Interviewer: The target is a bacterial hemerythrin domain-containing protein.

Target sequence: MSAPTIIEYLEADHVRLRALLDQATAGNALDREAYAAFRGGLLRHIAIEEKLLFPAVQGARDGLRIDRGHALRIDHAALTSLLVPTPDHALCAEIRALLRVHDAKEEDEDGVYAECRRWLSAAQLERLGAEAAGYRQVRMAKHYDGPNVHRTAEDALRSARRMKRKP

Starting minibinder: MSISKEELDNVLRVIYFSGAESPEDGFENSGFLTKNLSPKEAEFLKNELIEFFSKHPDPTDEQVDKFIEEMLEKLEKLEKQ

Predicted structure:
């Protein structure tokens, strides 16, 4: 029985993160401990993709980016910005909606994870899986609620789309 | 103080997670956190952050804390010039 691949790890992590967000929003009052676990977990998930998975695939492609890599980086930037303000139910609904669309881009039959599997060997996927499983907790900043923070997926995405496409 | 510790800590987080290929792009995405800085202060902070992440693409908590402390002091001095 082979060790889990990084793709299997990340797919399981999507399930775990959805469950944490559901737990955070299940009652009338937001479960702040469940939200904190969701927030830290989502940031760690993004780091694993941006620091481990995508660079390995890009290396296998002789430096060429994944076909939908720019779109995913826009999503990651928007999600990161939405994790800045203090949460409430409305913000969590915005995050959930963005994540649903984002995760589909990764998990669809013709999606980014399928592309990653095409470029990486089974051994590479398993080694990256072990690195992902051991990936450190990421630092979380305190929430910031200034007047210019993004509180909707639309605003966060609009802002993140200003990032330049990389060759 | 032209930027708070909380604002700067969040800038570093936004850059870490959205500037994987370019700290400059990450800084652009953090613009909603830096709107109160003068153009001079924003350019100074941008250059310092690019340098920091170039040296430390995966910085430790201690490296981040040290950067924040030093940067708050530098920006305060720059504001008073």
């Amino acid at each position: 029985m082979s060790a889990p691949t990084i793709i299997e790890y990340l797919e399981a992590d999507h399930v775990r993160l959805r469950a944490l967000l559901d737990q955070a929003t299940a009652g009338n009052a937001l479960d702040r401990e469940a939200y904190a676990a969701f927030r830290g977990g989502l940031l760690r998930h993004i780091a694993i993709e941006e620091k481990l998975l995508f660079p390995a695939v890009q290396g296998a492609r002789d430096g060429l980016r994944i076909d939908r890599g720019h779109a995913l980086r826009i999503d990651h930037a928007a999600l990161t910005s939405l994790l800045v303000p203090t949460p409430d139910h409305a913000l969590c609904a915005e995050i959930r909606a963005l994540l649903r669309v984002h995760d589909a881009k990764e998990e669809d039959e013709d999606g980014v994870y399928a592309e990653c599997r095409r470029w990486l060997s089974a051994a590479q996927l398993e080694r990256l899986g072990a690195e992902a499983a051991g990936y450190r907790q990421v630092r979380m900043a305190k929430h910031y609620d200034g007047p210019n923070v993004h509180r909707t997926a639309e605003d966060a995405l609009r802002s993140a789309r200003r990032m330049k496409r990389k060759p | 103080m032209s930027i708070s510790k909380e604002e700067l800590d969040n800038v570093l987080r936004v850059i870490y997670f959205s500037g994987a290929e370019s700290p400059e792009d990450g800084f652009e995405n953090s613009g909603f956190l830096t709107k109160n800085l003068s153009p001079k202060e924003a350019e100074f902070l941008k250059n310092e952050l690019i340098e920091f992440f170039s040296k430390h693409p995966d910085p430790t908590d201690e490296q981040v804390d040290k950067f924040i402390e030093e940067m708050l002091e530098k920006l305060e001095k720059l504001e008073k010039q």

Designer: All structures and binding effects discussed here are computed, not measured.

Interviewer: The first step is Glu21Leu + Phe32Tyr. The binder's Glu21, in a loop, forms salt bridges with target Arg65 and Arg73, while Phe32, in helix 2, rests against target Ser81, Val84, Asn148, Val149 and His150. What happens?

Designer: Predicted binding is much weaker than for the starting design. No reliable placement emerges, so the new contacts are unknown. Leucine cannot keep the salt bridges, and tyrosine adds a hydroxyl that needs room, but either edit could be responsible.

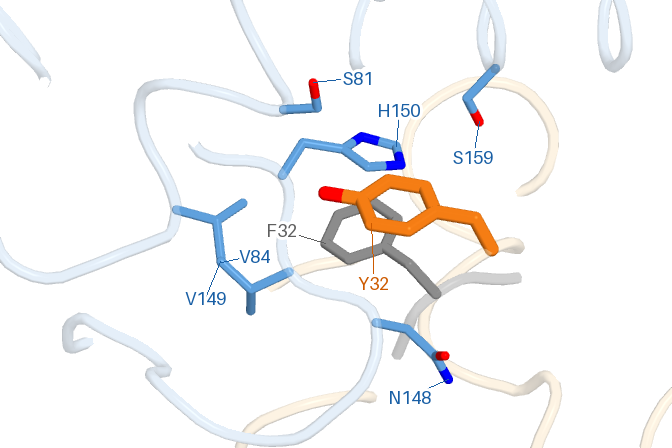
Phe32Tyr, with the old side chain gray, the new one orange, and target residues including Ser81, Val149 and His150 blue. Only one of the repeated predictions is pictured each time, with dashes for its possible hydrogen bonds; the description keeps to bonds found in a majority of the models.

Interviewer: What about Phe32Arg alone, replacing that same ring?

Designer: It brings a large predicted loss. Arginine hydrogen bonds to target Asn148 and His150, but leaves Ser81, Val84 and Val149 and approaches the positive Arg158. The new bonds probably cannot make up for the ring's packing.

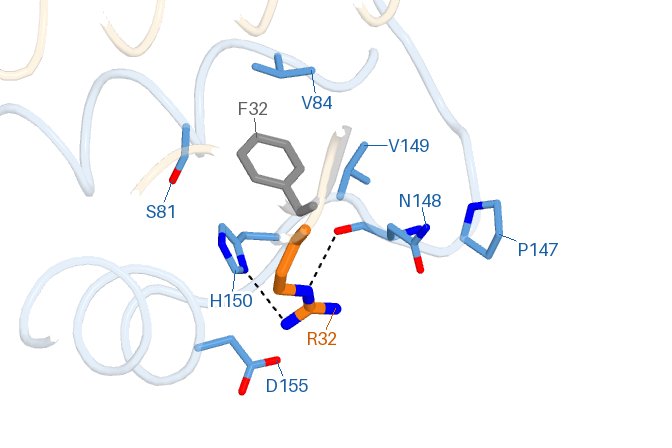
Phe32Arg near target Ser81, Val84, Asn148 and His150.

Interviewer: In binder helix 1, Asn10 touches target Val84 and hydrogen bonds to the backbone of Lys142. How does Asn10Gln fare?

Designer: The calculation strongly disfavors it. Glutamine keeps both interactions and also reaches target Ala141, so the contacts do not explain the result.

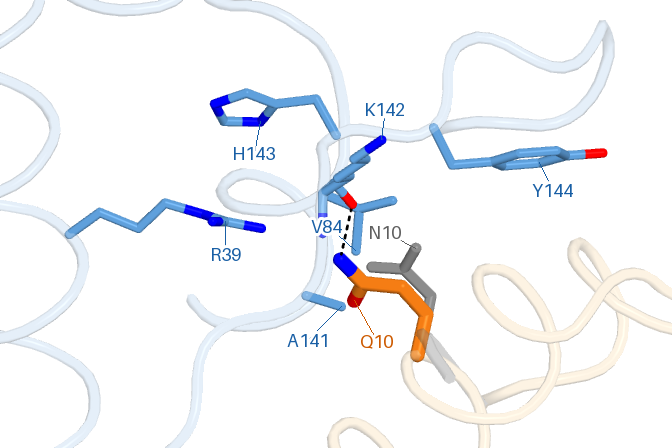
Asn10Gln beside target Val84, Ala141 and Lys142.

Interviewer: And Asn10Phe + Asp25Glu? That changes the same asparagine, along with a helix 2 aspartate lying against target Met163.

Designer: The pair is predicted to bind far worse, with no dependable model of the complex. Together with the glutamine result, this may mean position 10 suits a short side chain, although the second edit clouds the comparison.

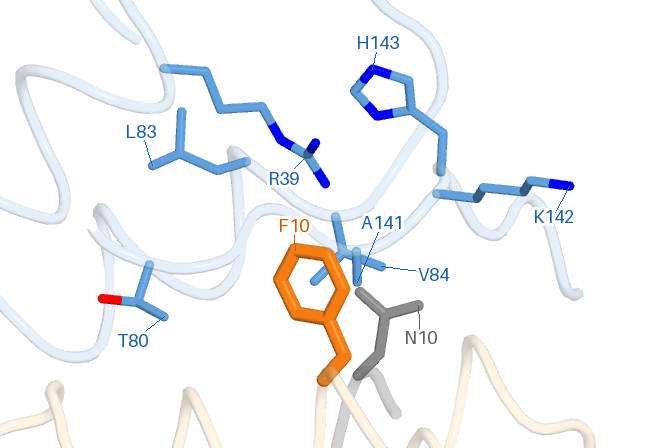
Asn10Phe with target Thr80, Leu83, Val84 and Lys142.

Interviewer: What does Phe32Thr do, in place of the ring that meets target Val149 and His150?

Designer: It is predicted to destabilize the complex greatly, and the binder's placement becomes uncertain. A small, branched threonine probably cannot cover the surface that phenylalanine does.

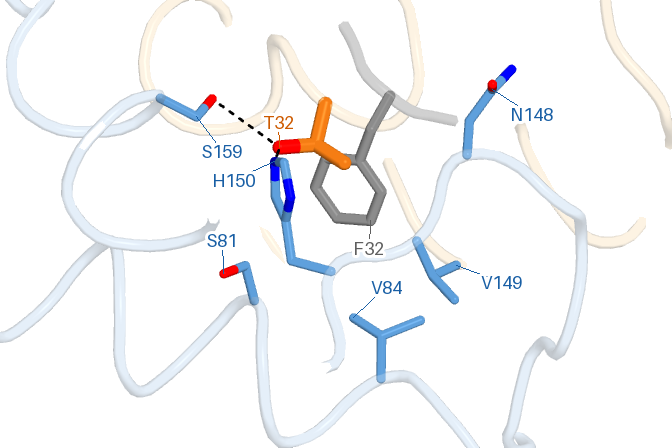
Phe32Thr among target Ser81, Val84, Val149 and His150.

Interviewer: Next is Glu6Trp + Leu33Tyr. Glu6 in helix 1 touches target Lys142, and Leu33 in helix 2 touches target Tyr144.

Designer: Predicted binding is far weaker, so the starting design remains the best design so far. Two bulkier side chains might crowd this target loop, but there is no trustworthy structure to show it.

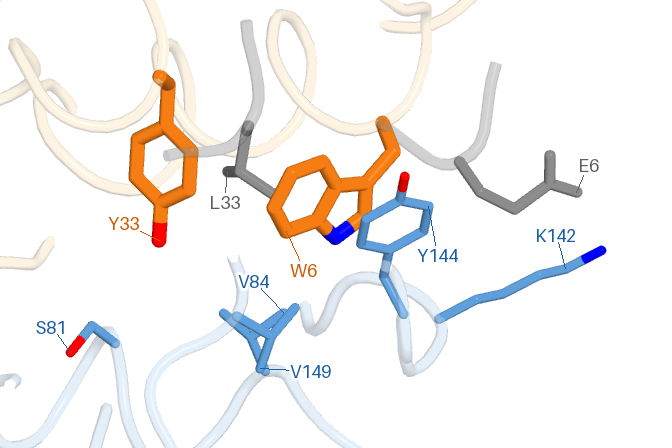
Glu6Trp + Leu33Tyr around target Lys142, Tyr144 and Val149.

Interviewer: How about Arg13Trp + Leu37Phe? Arg13, in helix 1, hydrogen bonds to the backbone of target Arg139 and lies close to its positive charge. Leu37, in a loop, has no lasting target contact.

Designer: This is a predicted gain, and both edits carry forward. Trp13 keeps the backbone bond and nestles against target Arg39, Leu43, Thr80, Leu83, Val84, Met140 and Ala141. Binder Asp25 also gains a salt bridge to target Arg73. Phe37 makes no lasting contact, so less repulsion and more packing at position 13 seem likely reasons, though neither edit is isolated.

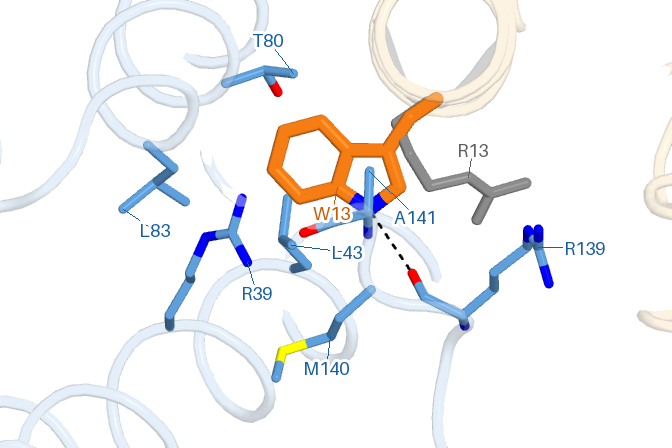
Arg13Trp among target Leu43, Thr80, Arg139 and Ala141.

Interviewer: On that design, what comes of Asn36Met? This loop asparagine only grazes target Pro147 and Asn148.

Designer: A large predicted loss. Methionine just brushes target Asn148, while binder Tyr16 loses its hydrogen bond to target Arg136 and binder Asp25 its bridge to target Arg73. The local contacts do not account for so large an effect.

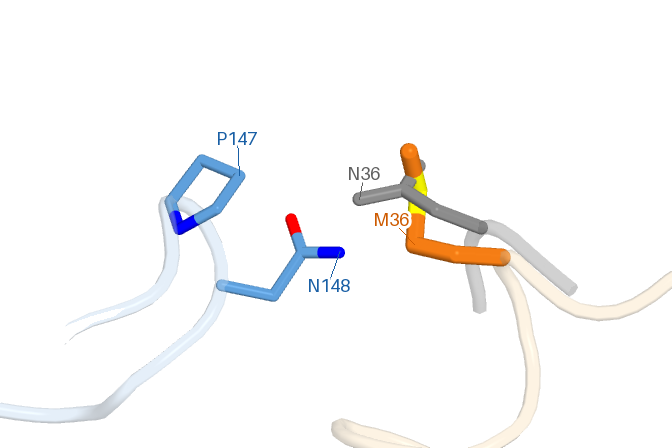
Asn36Met beside target Pro147 and Asn148.

Interviewer: Then Phe17Trp + Asn36Ser changes that loop residue and a helix 1 ring seated against target Leu43, Ala47, Thr80 and Val138.

Designer: The pair is strongly disfavored by the calculation. Trp17 still meets target Leu43, Ala47 and Val138, and its backbone hydrogen bonds to Thr80. Ser36 has no persistent partner. Binder Trp13 loses packing with target Met140, and binder Glu21 with target Arg65 and Arg73, so the larger ring may shift its neighbours.

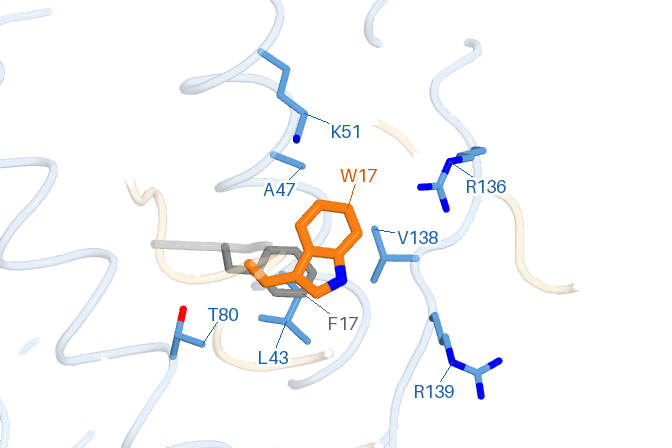
Phe17Trp among target Leu43, Ala47, Thr80 and Val138.

Interviewer: Consider Tyr16Ala + Glu21Asp + Asn29Asp. Tyr16 in helix 1 leans on target Lys51 and hydrogen bonds to Tyr135 and Arg136. Glu21 bridges to target Arg65 and Arg73, and Asn29 in helix 2 touches target Ala77.

Designer: Together they are predicted to bind much worse. Ala16 scarcely reaches target Lys51, Asp21 keeps only the bridge to target Arg65, and Asp29 pairs with target Lys164. Shortening the side chains at 16 and 21 plausibly costs more than the new pairing returns.

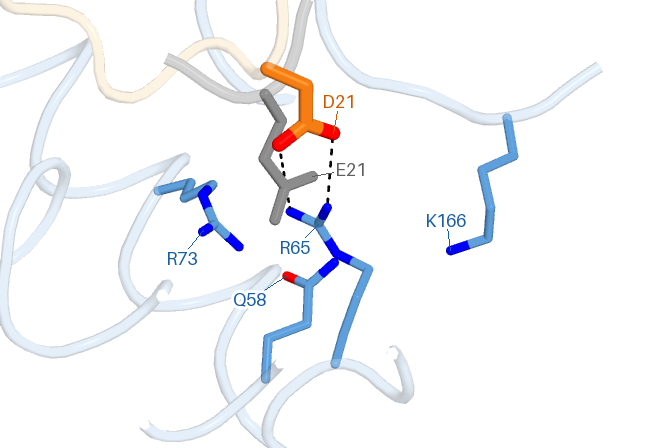
Glu21Asp near target Arg65 and Arg73.

Interviewer: And Glu7Asp + Glu21Asp + Phe32Asp? Glu7 in helix 1 hydrogen bonds to target Tyr144, Glu21 has its arginine partners, and Phe32 now covers target Ser81, Val149 and His150.

Designer: Predicted binding is far weaker. Asp7 touches target Tyr144 without the hydrogen bond, and Asp21 keeps its bridges but loses its packing. Asp32 hydrogen bonds to target His150 and Ser159 and pairs with Arg162, leaving Ser81 and Val149. Polar contacts again seem a poor substitute for the ring, though any of these edits may contribute.

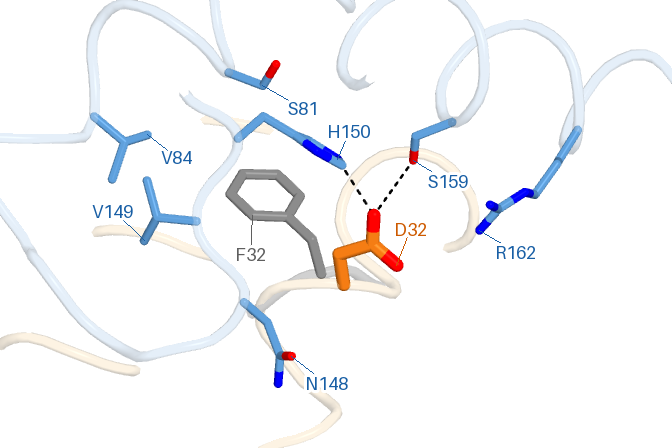
Phe32Asp with target Val149, His150, Ser159 and Arg162.

Interviewer: What of Asp9Ser + Asn29Tyr? Asp9 in helix 1 forms a salt bridge with target Arg139 and touches Ala141, while Asn29 sits against target Ala77.

Designer: They are predicted to destabilize the complex severely, and no clear binding arrangement emerges. Serine gives up the charge pairing and tyrosine may be too bulky, but their effects cannot be separated.

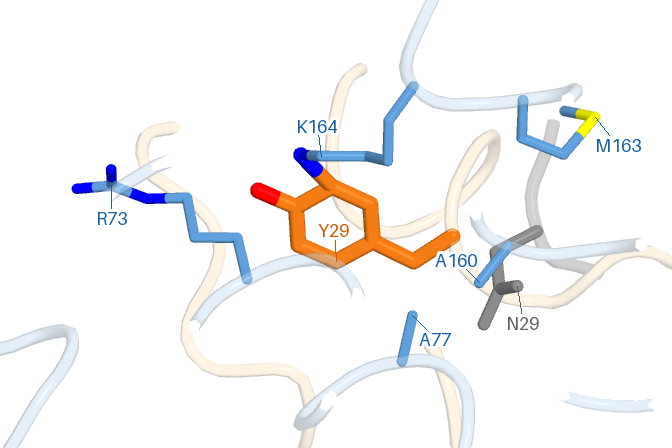
Asn29Tyr near target Ala77, Met163 and Lys164.

Interviewer: What if Asn29Glu alone replaces that neighbour of target Ala77?

Designer: The predicted loss is large. Glutamate forms a salt bridge with target Lys164, but target Arg73 loses its packing with binder Glu21 and its bridge to binder Asp25. As with aspartate here, the new pairing may draw the binder away from existing partners.

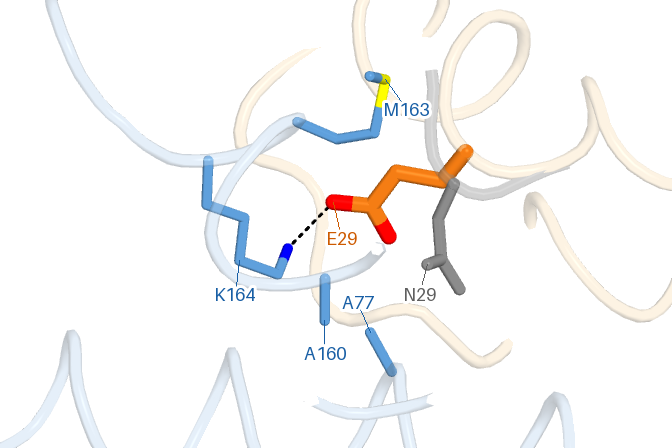
Asn29Glu with target Ala77, Met163 and Lys164.

Interviewer: Now Trp13Tyr + Tyr16Lys + Ser18Val, all in helix 1. Trp13 covers the patch around target Leu43, Tyr16 bonds to target Tyr135 and Arg136, and Ser18 touches target Ala77.

Designer: The calculation heavily disfavors this set. Tyr13 retains only target Leu43 and Ala141, without the backbone bond. Lys16 brings a positive charge near target Arg136, and Val18 meets target Thr80, which binder Phe17 no longer packs against. Repulsion and lost hydrogen bonds could both matter.

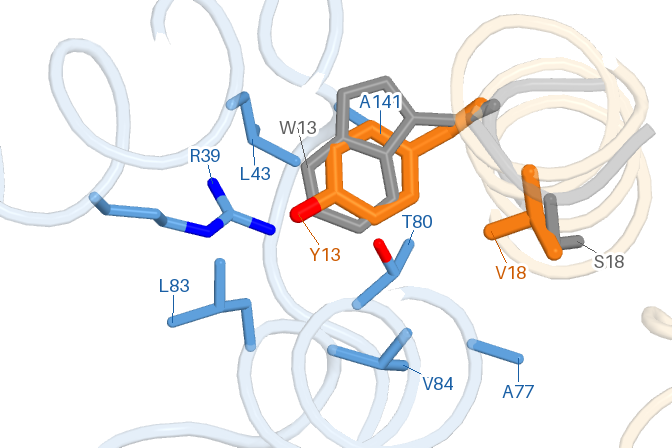
Trp13Tyr + Ser18Val among target Leu43, Ala77, Thr80 and Ala141.

Interviewer: How does Trp13Gln fare, replacing the ring with its broad packing and its bond to the backbone of target Arg139?

Designer: It is predicted to bind better and becomes the best design so far. Gln13 touches target Leu43 and Ala141 and hydrogen bonds to the Ala141 backbone. Binder Asn10 regains target Val84 and the backbone of binder Gly19 bonds to target Arg73, although binder Tyr16 loses its bond to target Arg136. An uncharged side chain that bonds to the target backbone may matter more here than bulk.

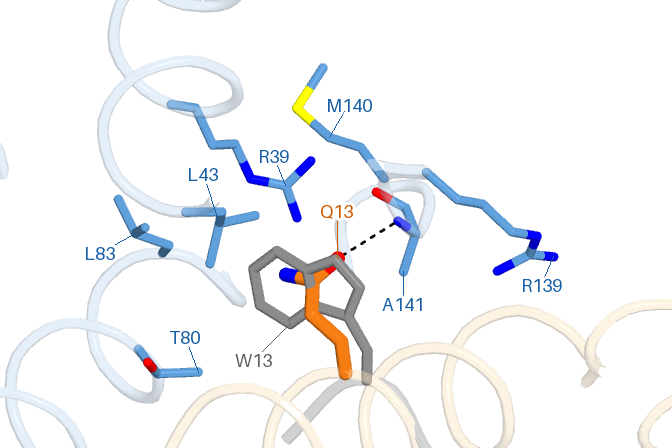
Trp13Gln near target Leu43, Arg139 and Ala141.

Interviewer: What about Asn36Ser by itself, where the loop skims target Pro147 and Asn148?

Designer: Predicted binding is essentially unchanged, and the edit is not kept. Serine lightly touches target Asn148, so little seems to be gained or lost. This points toward Phe17Trp as the trouble in the earlier pair, though position 13 differs between the two designs.

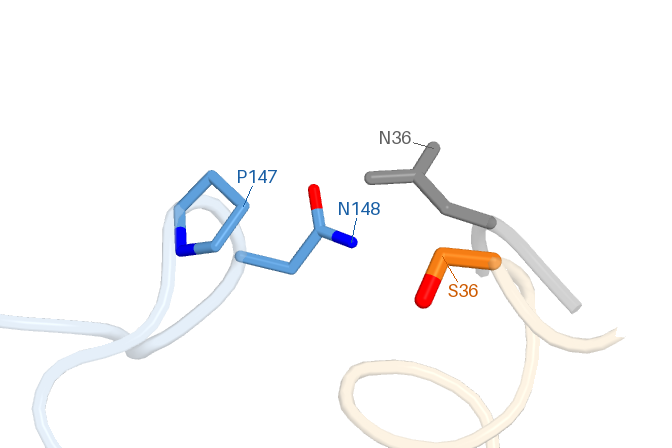
Asn36Ser beside target Pro147 and Asn148.

Interviewer: Next is Gln13Phe + Asp25Glu. Gln13 bonds to the backbone of target Ala141, and Asp25 now pairs with target Lys166.

Designer: Predicted binding is much weaker. Phe13 meets target Leu43, Thr80, Val84, Met140 and Ala141, but its ring cannot supply the hydrogen bond. Glu25 touches target Met163 and pairs with Lys164, while binder Phe32 loses target Ser81 and Val149. The missing bond, a shift in helix 2, or both could be responsible.

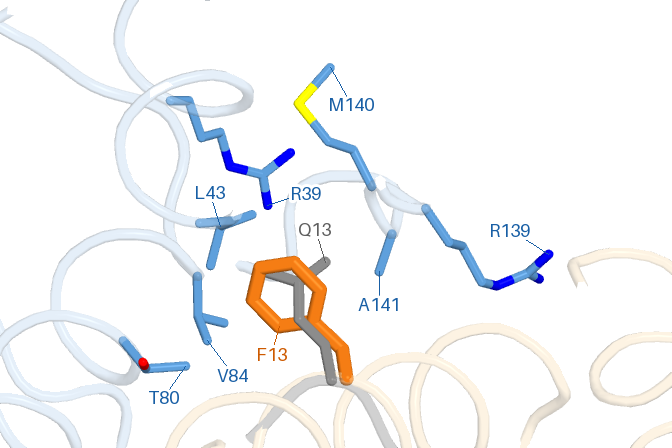
Gln13Phe among target Leu43, Thr80, Val84 and Ala141.

Interviewer: And Glu7Gln + Phe27Tyr + Gly31Glu? Glu7 now rests on target Tyr144 without a hydrogen bond, and the other two, in helix 2, have no consistent target contact.

Designer: The set is predicted to stabilize the complex, and all three edits stay. Gln7 both touches and hydrogen bonds to target Tyr144, Tyr27 still has no regular partner, and Glu31 grazes target Met163. Binder Asp58 and Pro59 lose their links to target Arg136. The bond from Gln7 may help, but no single edit can take the credit.

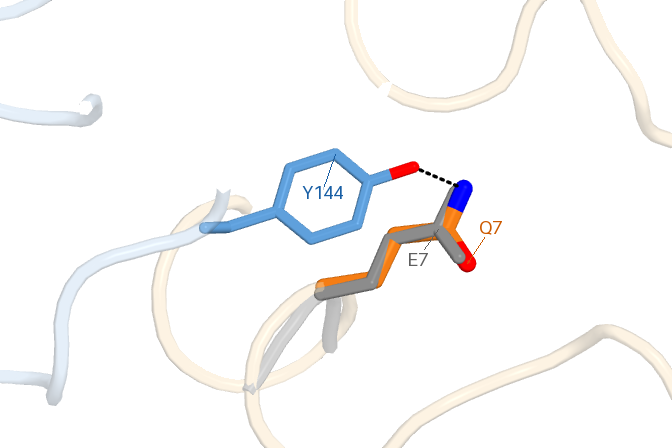
Glu7Gln beside target Tyr144.

Interviewer: Which design is best overall?

Designer: The one carrying Glu7Gln + Arg13Gln + Phe27Tyr + Gly31Glu + Leu37Phe. It is predicted to bind far better than the start, with a confidently modelled interface.

Its sequence is: MSISKEQLDNVLQVIYFSGAESPEDGYENSEFLTKNFSPKEAEFLKNELIEFFSKHPDPTDEQVDKFIEEMLEKLEKLEKQ

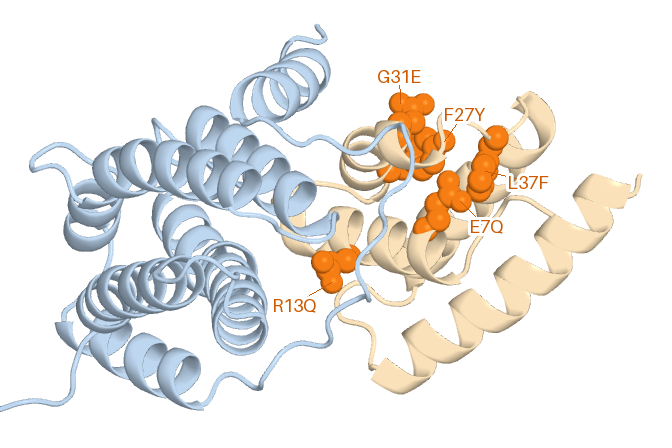
The whole final complex, with the target pale blue, the binder pale orange and side chains that differ from the start as orange spheres.

Interviewer: So what does this target want from a binder?

Designer: The predictions favor an interface carried largely by helix 1, with uncharged amides facing the target loop from Ala141 to Tyr144. Binder Gln13 and Asn10 bond to that loop's backbone, and each is preferred in a single-edit comparison. Gln7 bonds to target Tyr144, though its support comes from a combined edit. In helix 2, phenylalanine at 32, against target Ser81, Val149 and His150, is favored over every replacement tried.

Less directly, the predictions favor keeping Tyr16 against target Lys51 and Phe17 on the nonpolar patch of target Leu43, Ala47 and Val138. Acidic side chains meet the target's arginines: binder Asp9 and Glu21 pair with Arg139 and with Arg65 and Arg73, respectively. The unedited Asp61 and Asp65 in binder helix 4 add bridges to target Arg136 and Arg139.

The calculations argue against lengthening position 10, putting small or charged residues at 32, glutamate at 29 or methionine at 36, and probably against positive charge at 13 or 16 and a larger ring at 17. Extra packing or a new salt bridge does not ensure a predicted gain, especially when it displaces contacts already in place.